# Shaping a helical minibinder against an ester cyclase

The binder covered a patch of a Mycobacteriaceae ester cyclase where loops met parts of strands and helices. This surface offered hydrophobic side chains, exposed backbone and several charged groups.

Target sequence: MISDELRRRRLATIEEHMSTEVTKEFDRTLATFNGHPRYEIMATGQVFDGNDEVMNYYRTTRTAFPDQRHDNVRYHFADDAVITEFDLLGTNLGEFYGLPPTGKAFRVPIIAVFFFDGDRIVNERIYFDSASLVTQIGRSELLSQ

Starting binder, 74 residues: GDVETFNELVDELTEAFDEAVAEGASIEELIEILREYIEKLLALQAKDPSLYEEIDEVFDEFPERLEEVIEAQQ

The two are predicted to dock like this:
């Protein structure tokens, strides 16, 4: 069982992480990891490993969805992870998979599992319905690719 | 201050968007207007967290307006 203090520090880390993603303060976002940021996008099988790959992931996604943000955030605490449920929102206002923007918005439920060492994130594993996202933004052709 | 900057940005966005729609701007042109003002509002949101909720409401409103234009063109 982790202490209440460690739980509070982990929550503060996640709040910093999620807030700075919205404001695009990505150096602060990267600082919430343990010095080696890592993402696993389960819907696509993509893994972004290390500062450069994760920074590119942030820039690519926020080019496509510059207003990307979270709503209805809830937390479930485990011994070495925090399971975070939320709605992800964004509007396709930039290039996405080499396609021009559609101007259409999405809202999809996300599960993000933040794995921890102490109060630093060691990996973020993301689950969502990618078919729903691409359909909502008017890019159903991406489903056949 | 930051409240005045916020109100000015929203007024500018609203005027630019509404004028472009009235002039028959393409969806691509409207997207570029939104991108410009979203970037400015994000910078303000990072600078002044007390405006977080107000700026978030703009991020809800204008994509809805754009979608209405898209639907009207179909």
């Amino acid at each position: 069982m982790i202490s209440d203090e460690l739980r509070r520090r982990r929550l503060a880390t996640i709040e910093e992480h999620m807030s700075t993603e919205v404001t695009k303060e990505f150096d602060r976002t990267l600082a919430t990891f343990n010095g080696h940021p890592r993402y696993e996008i389960m819907a696509t099988g993509q893994v972004f490993d290390g500062n450069d790959e994760v920074m590119n992931y942030y820039r690519t996604t926020r080019t496509a969805f510059p207003d990307q943000r979270h709503d209805n955030v809830r937390y479930h605490f485990a011994d070495d992870a925090v399971i975070t449920e939320f709605d992800l929102l964004g509007t396709n206002l930039g290039e996405f998979y080499g396609l021009p923007p559609t101007g259409k918005a999405f809202r999809v439920p996300i599960i993000a599992v933040f794995f921890f060492d102490g109060d630093r994130i060691v990996n973020e594993r993301i689950y969502f319905d990618s078919a729903s996202l691409v359909t909502q933004i008017g890019r159903s052709e991406l489903l056949s690719q | 201050g930051d409240v005045e900057t916020f109100n000015e940005l929203v007024d500018e966005l609203t005027e630019a968007f509404d004028e472009a729609v009235a002039e028959g701007a393409s969806i691509e042109e409207l997207i570029e207007i939104l991108r410009e003002y979203i970037e400015k509002l994000l910078a303000l949101q990072a600078k002044d967290p007390s405006l977080y909720e107000e700026i978030d409401e703009v991020f809800d409103e204008f994509p809805e307006r754009l979608e209405e234009v898209i639907e009207a063109q179909q």

The binder's second helix lay against target Thr23, Lys24, Pro66 and Leu93, while its third met target Arg69, Thr91 and Gly103. All structures here were computer models, and the binding effects were predicted from them rather than measured. Each trial was built on, and compared with, the best design so far.

## The target's Leu93 loop and Arg69 strand

I31V was predicted to be damaging. Binder Ile31 had rested against target Leu93, Pro101 and Gly103, and the variant could not be placed reliably. Valine, one carbon smaller, may have filled this spot less well.

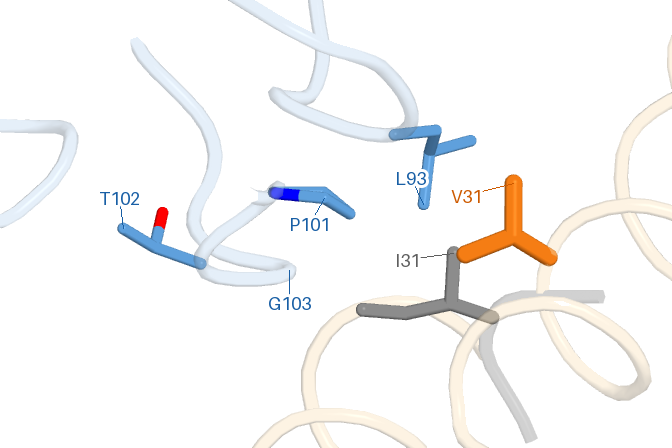
I31V beside target Leu93, Pro101 and Gly103, with the old side chain gray, the new one orange and target residues blue. These views use one predicted model apiece and draw its polar contacts as dashes; the text goes by what most predictions agree on, which may be fewer bonds.

D56E was predicted to be tolerated, with no clear change, and was not kept. Binder Asp56 had formed a salt bridge with target Arg69, whereas the longer glutamate only grazed target Arg69 and Leu89.

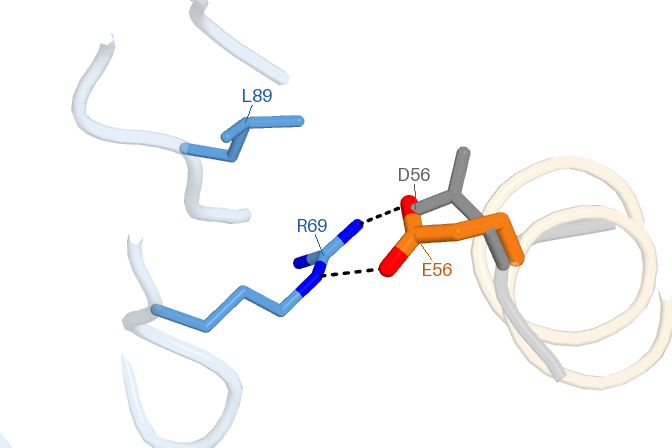
D56E near target Arg69 and Leu89, with the old binder overlaid on the new pose.

With D56S, predicted affinity increased greatly, and the swap was carried forward. Serine only brushed target Arg69, while binder Leu42 gained contact with target Val22 and binder Ile31 left target Gly103. Glutamate had also given up the salt bridge, so the benefit may have come from serine's small size or lack of charge.

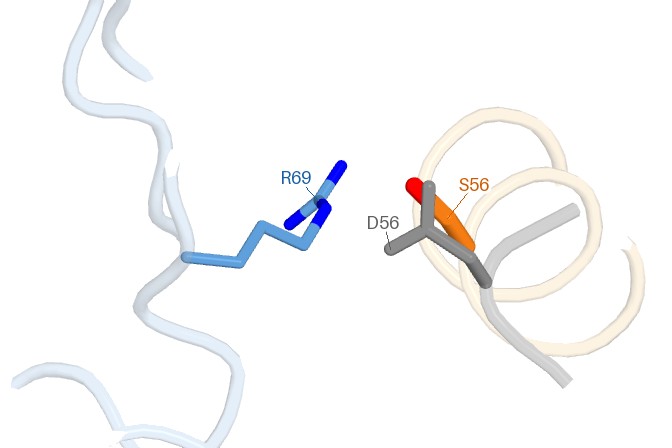
D56S beside target Arg69.

R35I came out far behind in the prediction. Binder Arg35 had hydrogen-bonded to the backbone of target Thr63 and Leu93. An isoleucine side chain cannot make such bonds, which may explain why no dependable binding arrangement emerged.

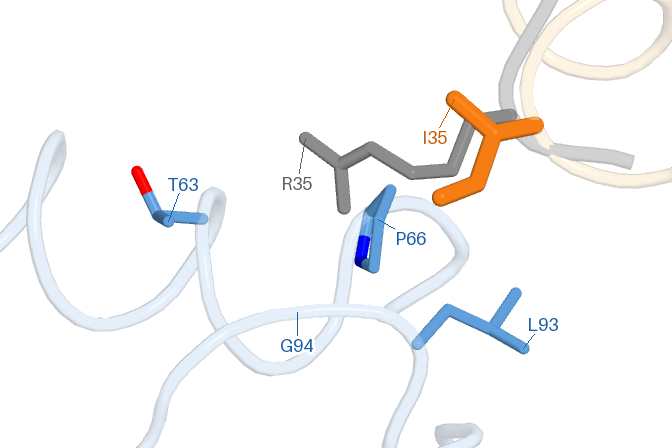
R35I among target Thr63, Pro66, Leu93 and Gly94.

## The center, around target Pro66 and Asp67

For I38F + A46N + D60F, predicted binding was weaker. Binder residue 38 moved from target Pro66 toward Thr91 and Leu93, residue 46 traded target Glu25 for Val22, and residue 60 lost its salt bridge with target Arg69. Any of these could have contributed.

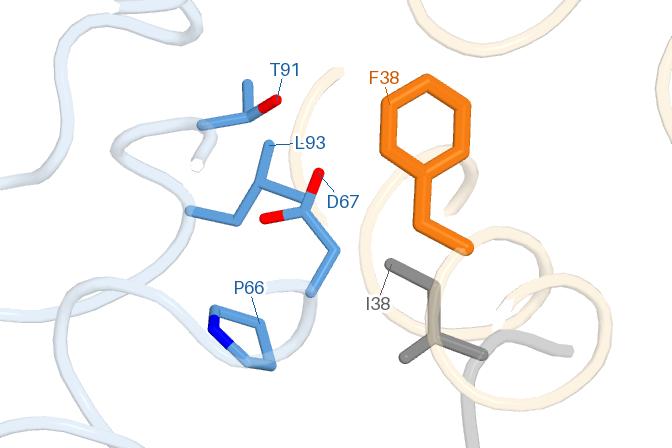
I38F with target Pro66, Asp67, Thr91 and Leu93.

F59Y was predicted to be strongly damaging. Both rings lay against target Asp67 and Arg69, but with tyrosine, binder Arg35 lost its bond to target Thr63 and its packing against target Leu93. Accommodating the extra hydroxyl may have disturbed the wider fit.

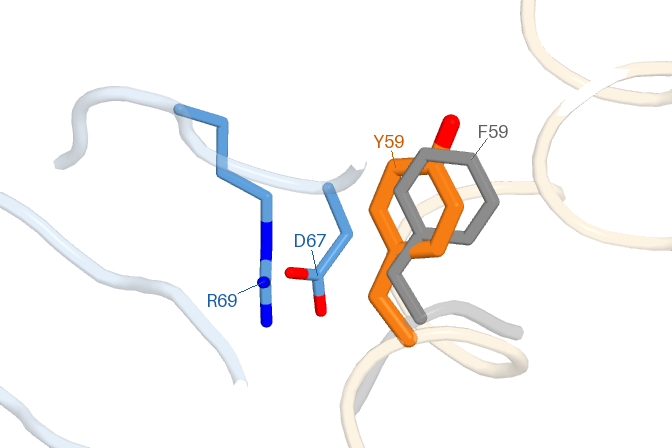
F59Y beside target Asp67 and Arg69.

With L34R + R35H + S56D, predicted affinity decreased sharply, and the binder's placement became uncertain. Binder Leu34 and Arg35 had both touched target Leu93. The swaps put a charge at a hydrophobic contact, shortened a hydrogen-bond donor and reversed the favorable D56S.

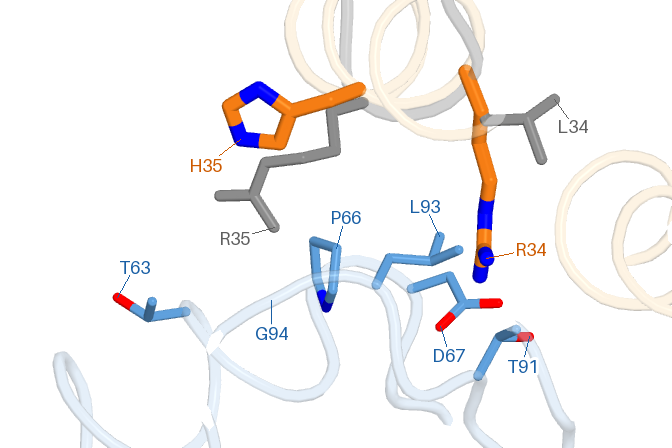
R35H and L34R near target Thr63, Pro66 and Leu93, overlaid on the earlier pose.

## The flanks, near target Lys24 and Lys104

E39D + Q45N + E67I fell far behind in the prediction. Binder Glu39 and Glu67 had formed salt bridges with target Lys24 and Lys104, respectively, and binder Gln45 had touched target Thr23. The variant had no trustworthy pose from which to tell the effects apart.

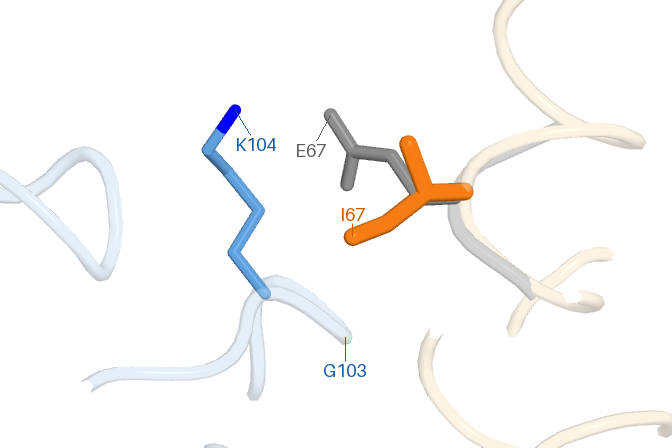
E67I near target Gly103 and Lys104, overlaid on the earlier pose.

A46R + E67L made predicted binding much weaker. Binder Arg46 added a hydrogen bond to the backbone of target Thr23, but binder Leu67 could not replace the salt bridge with target Lys104. Losing that charge pair may have outweighed the new bond.

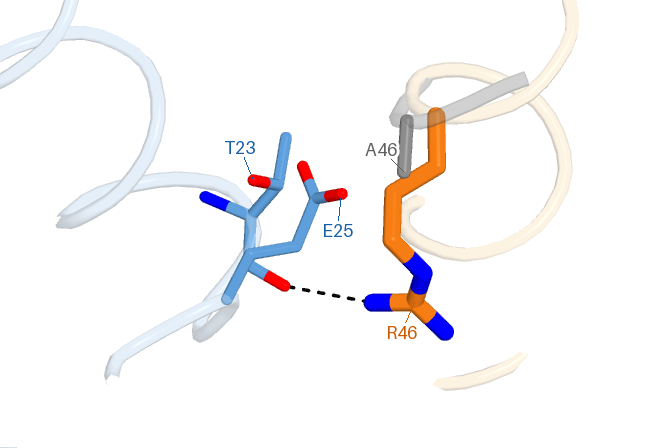
A46R beside target Thr23 and Glu25.

L34Y + I38V + E67K was predicted to be highly damaging. The binder shifted: Tyr34 still touched target Leu93, but Val38 left target Pro66 and Asp67. Binder residue 67 lost its bridge to target Lys104, which a lysine might instead repel.

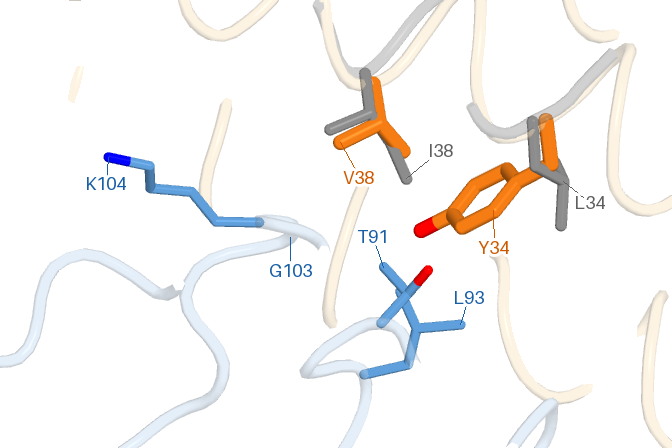
I38V and L34Y near target Leu93, Gly103 and Lys104, with the old binder overlaid on the new pose.

E23Q + E39D + I70Q came out ahead in the prediction, and all three swaps were kept. Binder Asp39 preserved the bridge to target Lys24, residue 23 had no stable target contact before or after, and Gln70 only skimmed target Thr102. These contacts did not clearly explain the gain. E39D had also appeared in a losing combination, a reminder that a group's outcome cannot be assigned to each member.

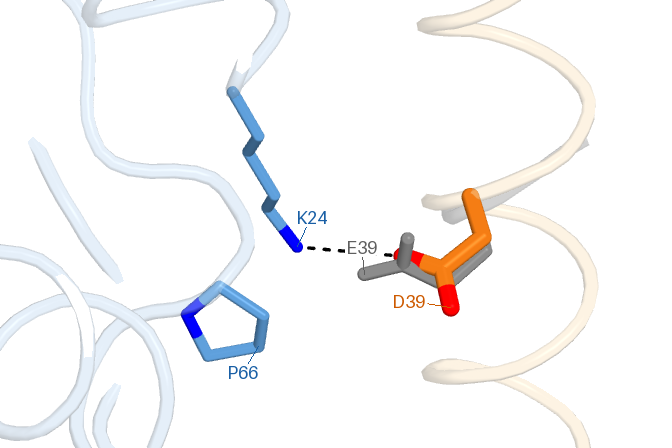
E39D with target Lys24 and Pro66.

## The packing face over target Asp67

F59W + F62L + P63L greatly decreased predicted affinity. Binder Trp59 hydrogen-bonded to target Asp67 but exchanged target Arg69 for Leu93. Binder residue 62 lost a faint contact with target Leu93, and residue 63 kept target Thr91 but lost Ala105. The larger ring may have fitted poorly, though it was not tested alone.

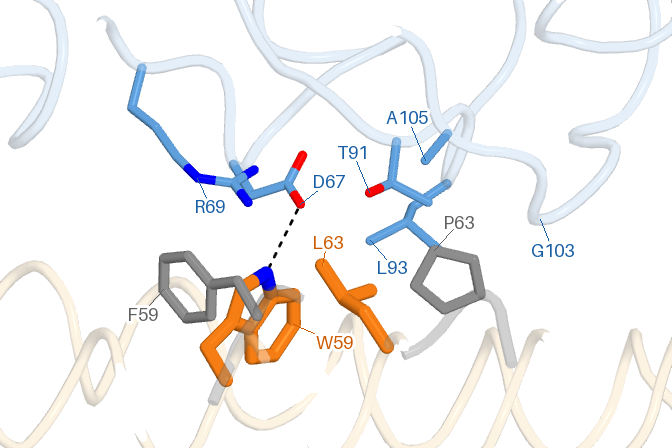
F59W and P63L among target Asp67, Arg69, Thr91, Leu93 and Ala105.

For R35S + D39Y + F59Y, predicted binding was far weaker. Binder Ser35 bonded to the backbone of target Leu93 but no longer reached Thr63, and binder Tyr39 replaced the bridge to target Lys24 with packing against Pro66. F59Y had already been unfavorable alone.

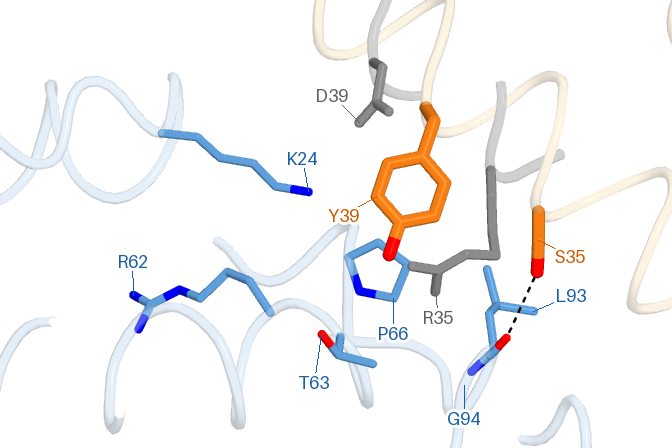
R35S and D39Y near target Lys24, Thr63, Pro66 and Leu93.

L34I + F59M landed far behind in the prediction. Binder Ile34 pressed closer to target Leu93 and Met59 retained phenylalanine's partners, yet binder Ile38 left target Pro66 and Asp67. A flexible methionine or a differently branched isoleucine may have rearranged the central packing.

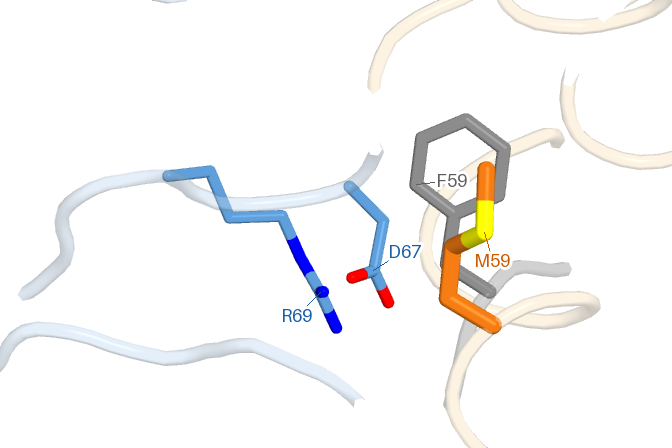
F59M beside target Asp67 and Arg69.

L42K was predicted to be severely damaging. Binder Leu42 had rested on target Val22. Lysine kept that contact, reached target Lys24 and Asp67, and bonded to the backbone of target Val22 and Gln68. The added contacts did not account for the result; partly burying a positive charge near target Lys24 may have been costly.

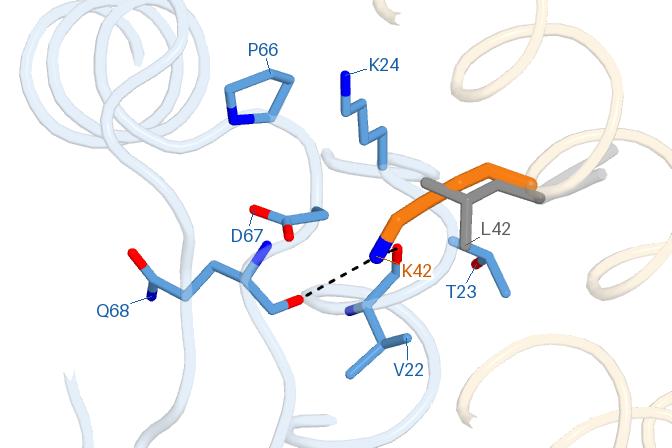
L42K among target Val22, Lys24, Asp67 and Gln68.

## Around target Thr91 and Leu93

With E53R + P63A, predicted affinity increased, and both swaps joined the best design so far. Binder residue 53 made no lasting target contact in either form, and Ala63 touched target Thr91 and Ala105 more lightly than proline had. Binder Leu34 settled against target Leu93, and binder Gln70 bonded to the backbone of target Thr102. Alanine suits a helix better than proline, a plausible benefit, but neither swap was isolated.

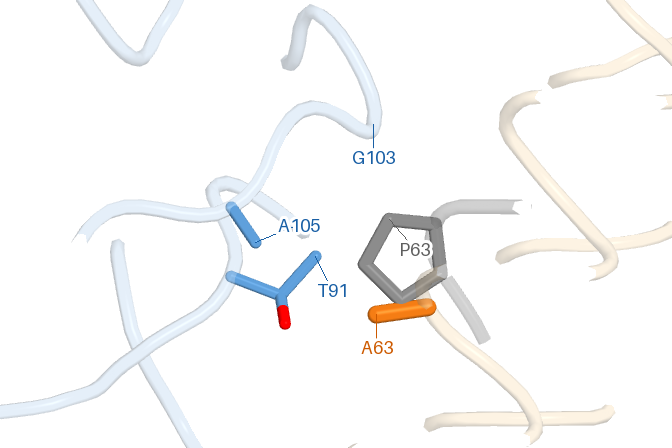
P63A near target Thr91, Gly103 and Ala105.

R35K + A46F + R53F came out behind in the prediction. Binder Phe46 added contacts with target Glu25 and Arg28, and binder Phe53 grazed target Asp71. Binder Lys35 lacked arginine's bonds to the target backbone, suggesting that positive charge alone was insufficient there.

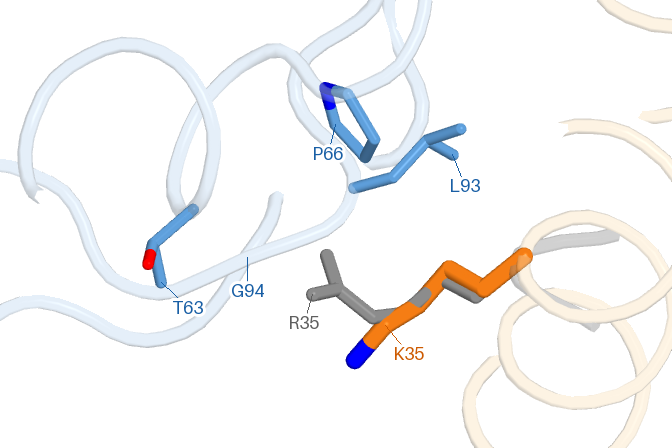
R35K with target Thr63, Pro66, Leu93 and Gly94.

I31L left predicted binding much weaker. Leucine still touched target Leu93 and Pro101, but binder Leu34 and Arg35 stopped packing against target Leu93. Since valine had also fared poorly, both the size and the branching of isoleucine probably mattered.

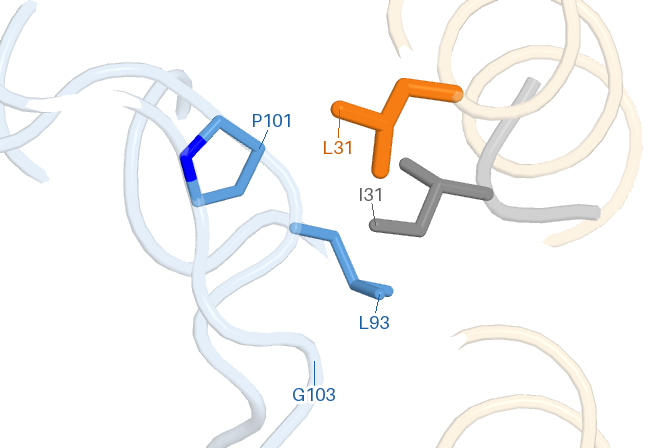
I31L beside target Leu93, Pro101 and Gly103.

R35N + I38L was predicted to be damaging. Binder Leu38 retained contact with target Pro66 and Asp67. Binder Asn35 kept the bond to target Leu93 but lost the one to Thr63, along with arginine's packing, so shorter reach was a possible cause.

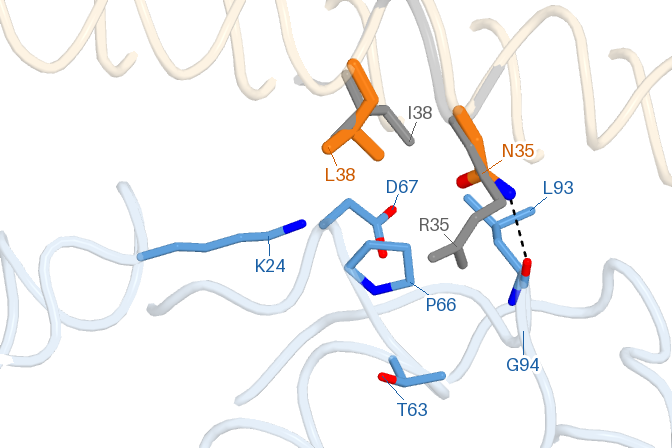
R35N and I38L near target Thr63, Pro66, Asp67 and Leu93.

## The whole interface

The best design overall carried E23Q + E39D + E53R + D56S + P63A + I70Q, and its predicted binding was far stronger than that of the starting design. In its confidently modelled interface, binder Ser56 hydrogen-bonded to target Arg69, and binder Tyr52 to the backbone of target His70.

Final sequence: GDVETFNELVDELTEAFDEAVAQGASIEELIEILREYIDKLLALQAKDPSLYREISEVFDEFAERLEEVQEAQQ

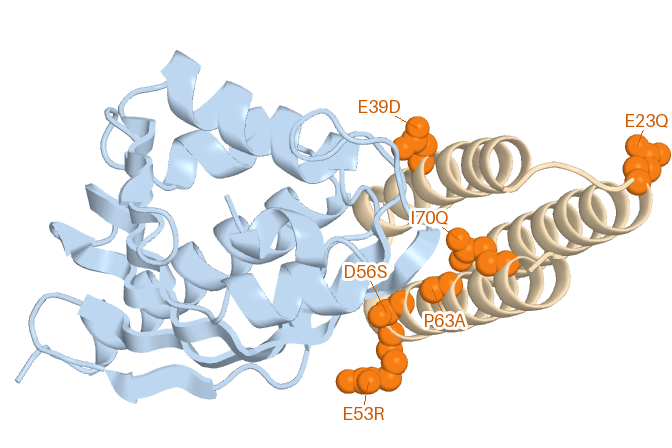
The final complex, with the target pale blue, the binder pale orange and side chains that differ from the start as orange spheres.

The predictions favored a binder with closely fitted hydrophobic side chains: Ile31 against target Leu93 and Pro101, Leu42 against target Val22, and Phe59 against target Asp67 and Arg69. They also favored the long hydrogen-bond donor Arg35, reaching the backbone of target Thr63 and Leu93, and a small, neutral Ser56 beside target Arg69.

Combined swaps gave less direct support for binder Ile38 over target Pro66 and Asp67, a helix-friendly Ala63, and acidic binder residues at 39, 60 and 67 facing target Lys24, Arg69 and Lys104, respectively. The predictions argued against reshaping binder Ile31, shortening Arg35, replacing Phe59 or placing lysine at 42, even when the substitute looked similar or added hydrogen bonds.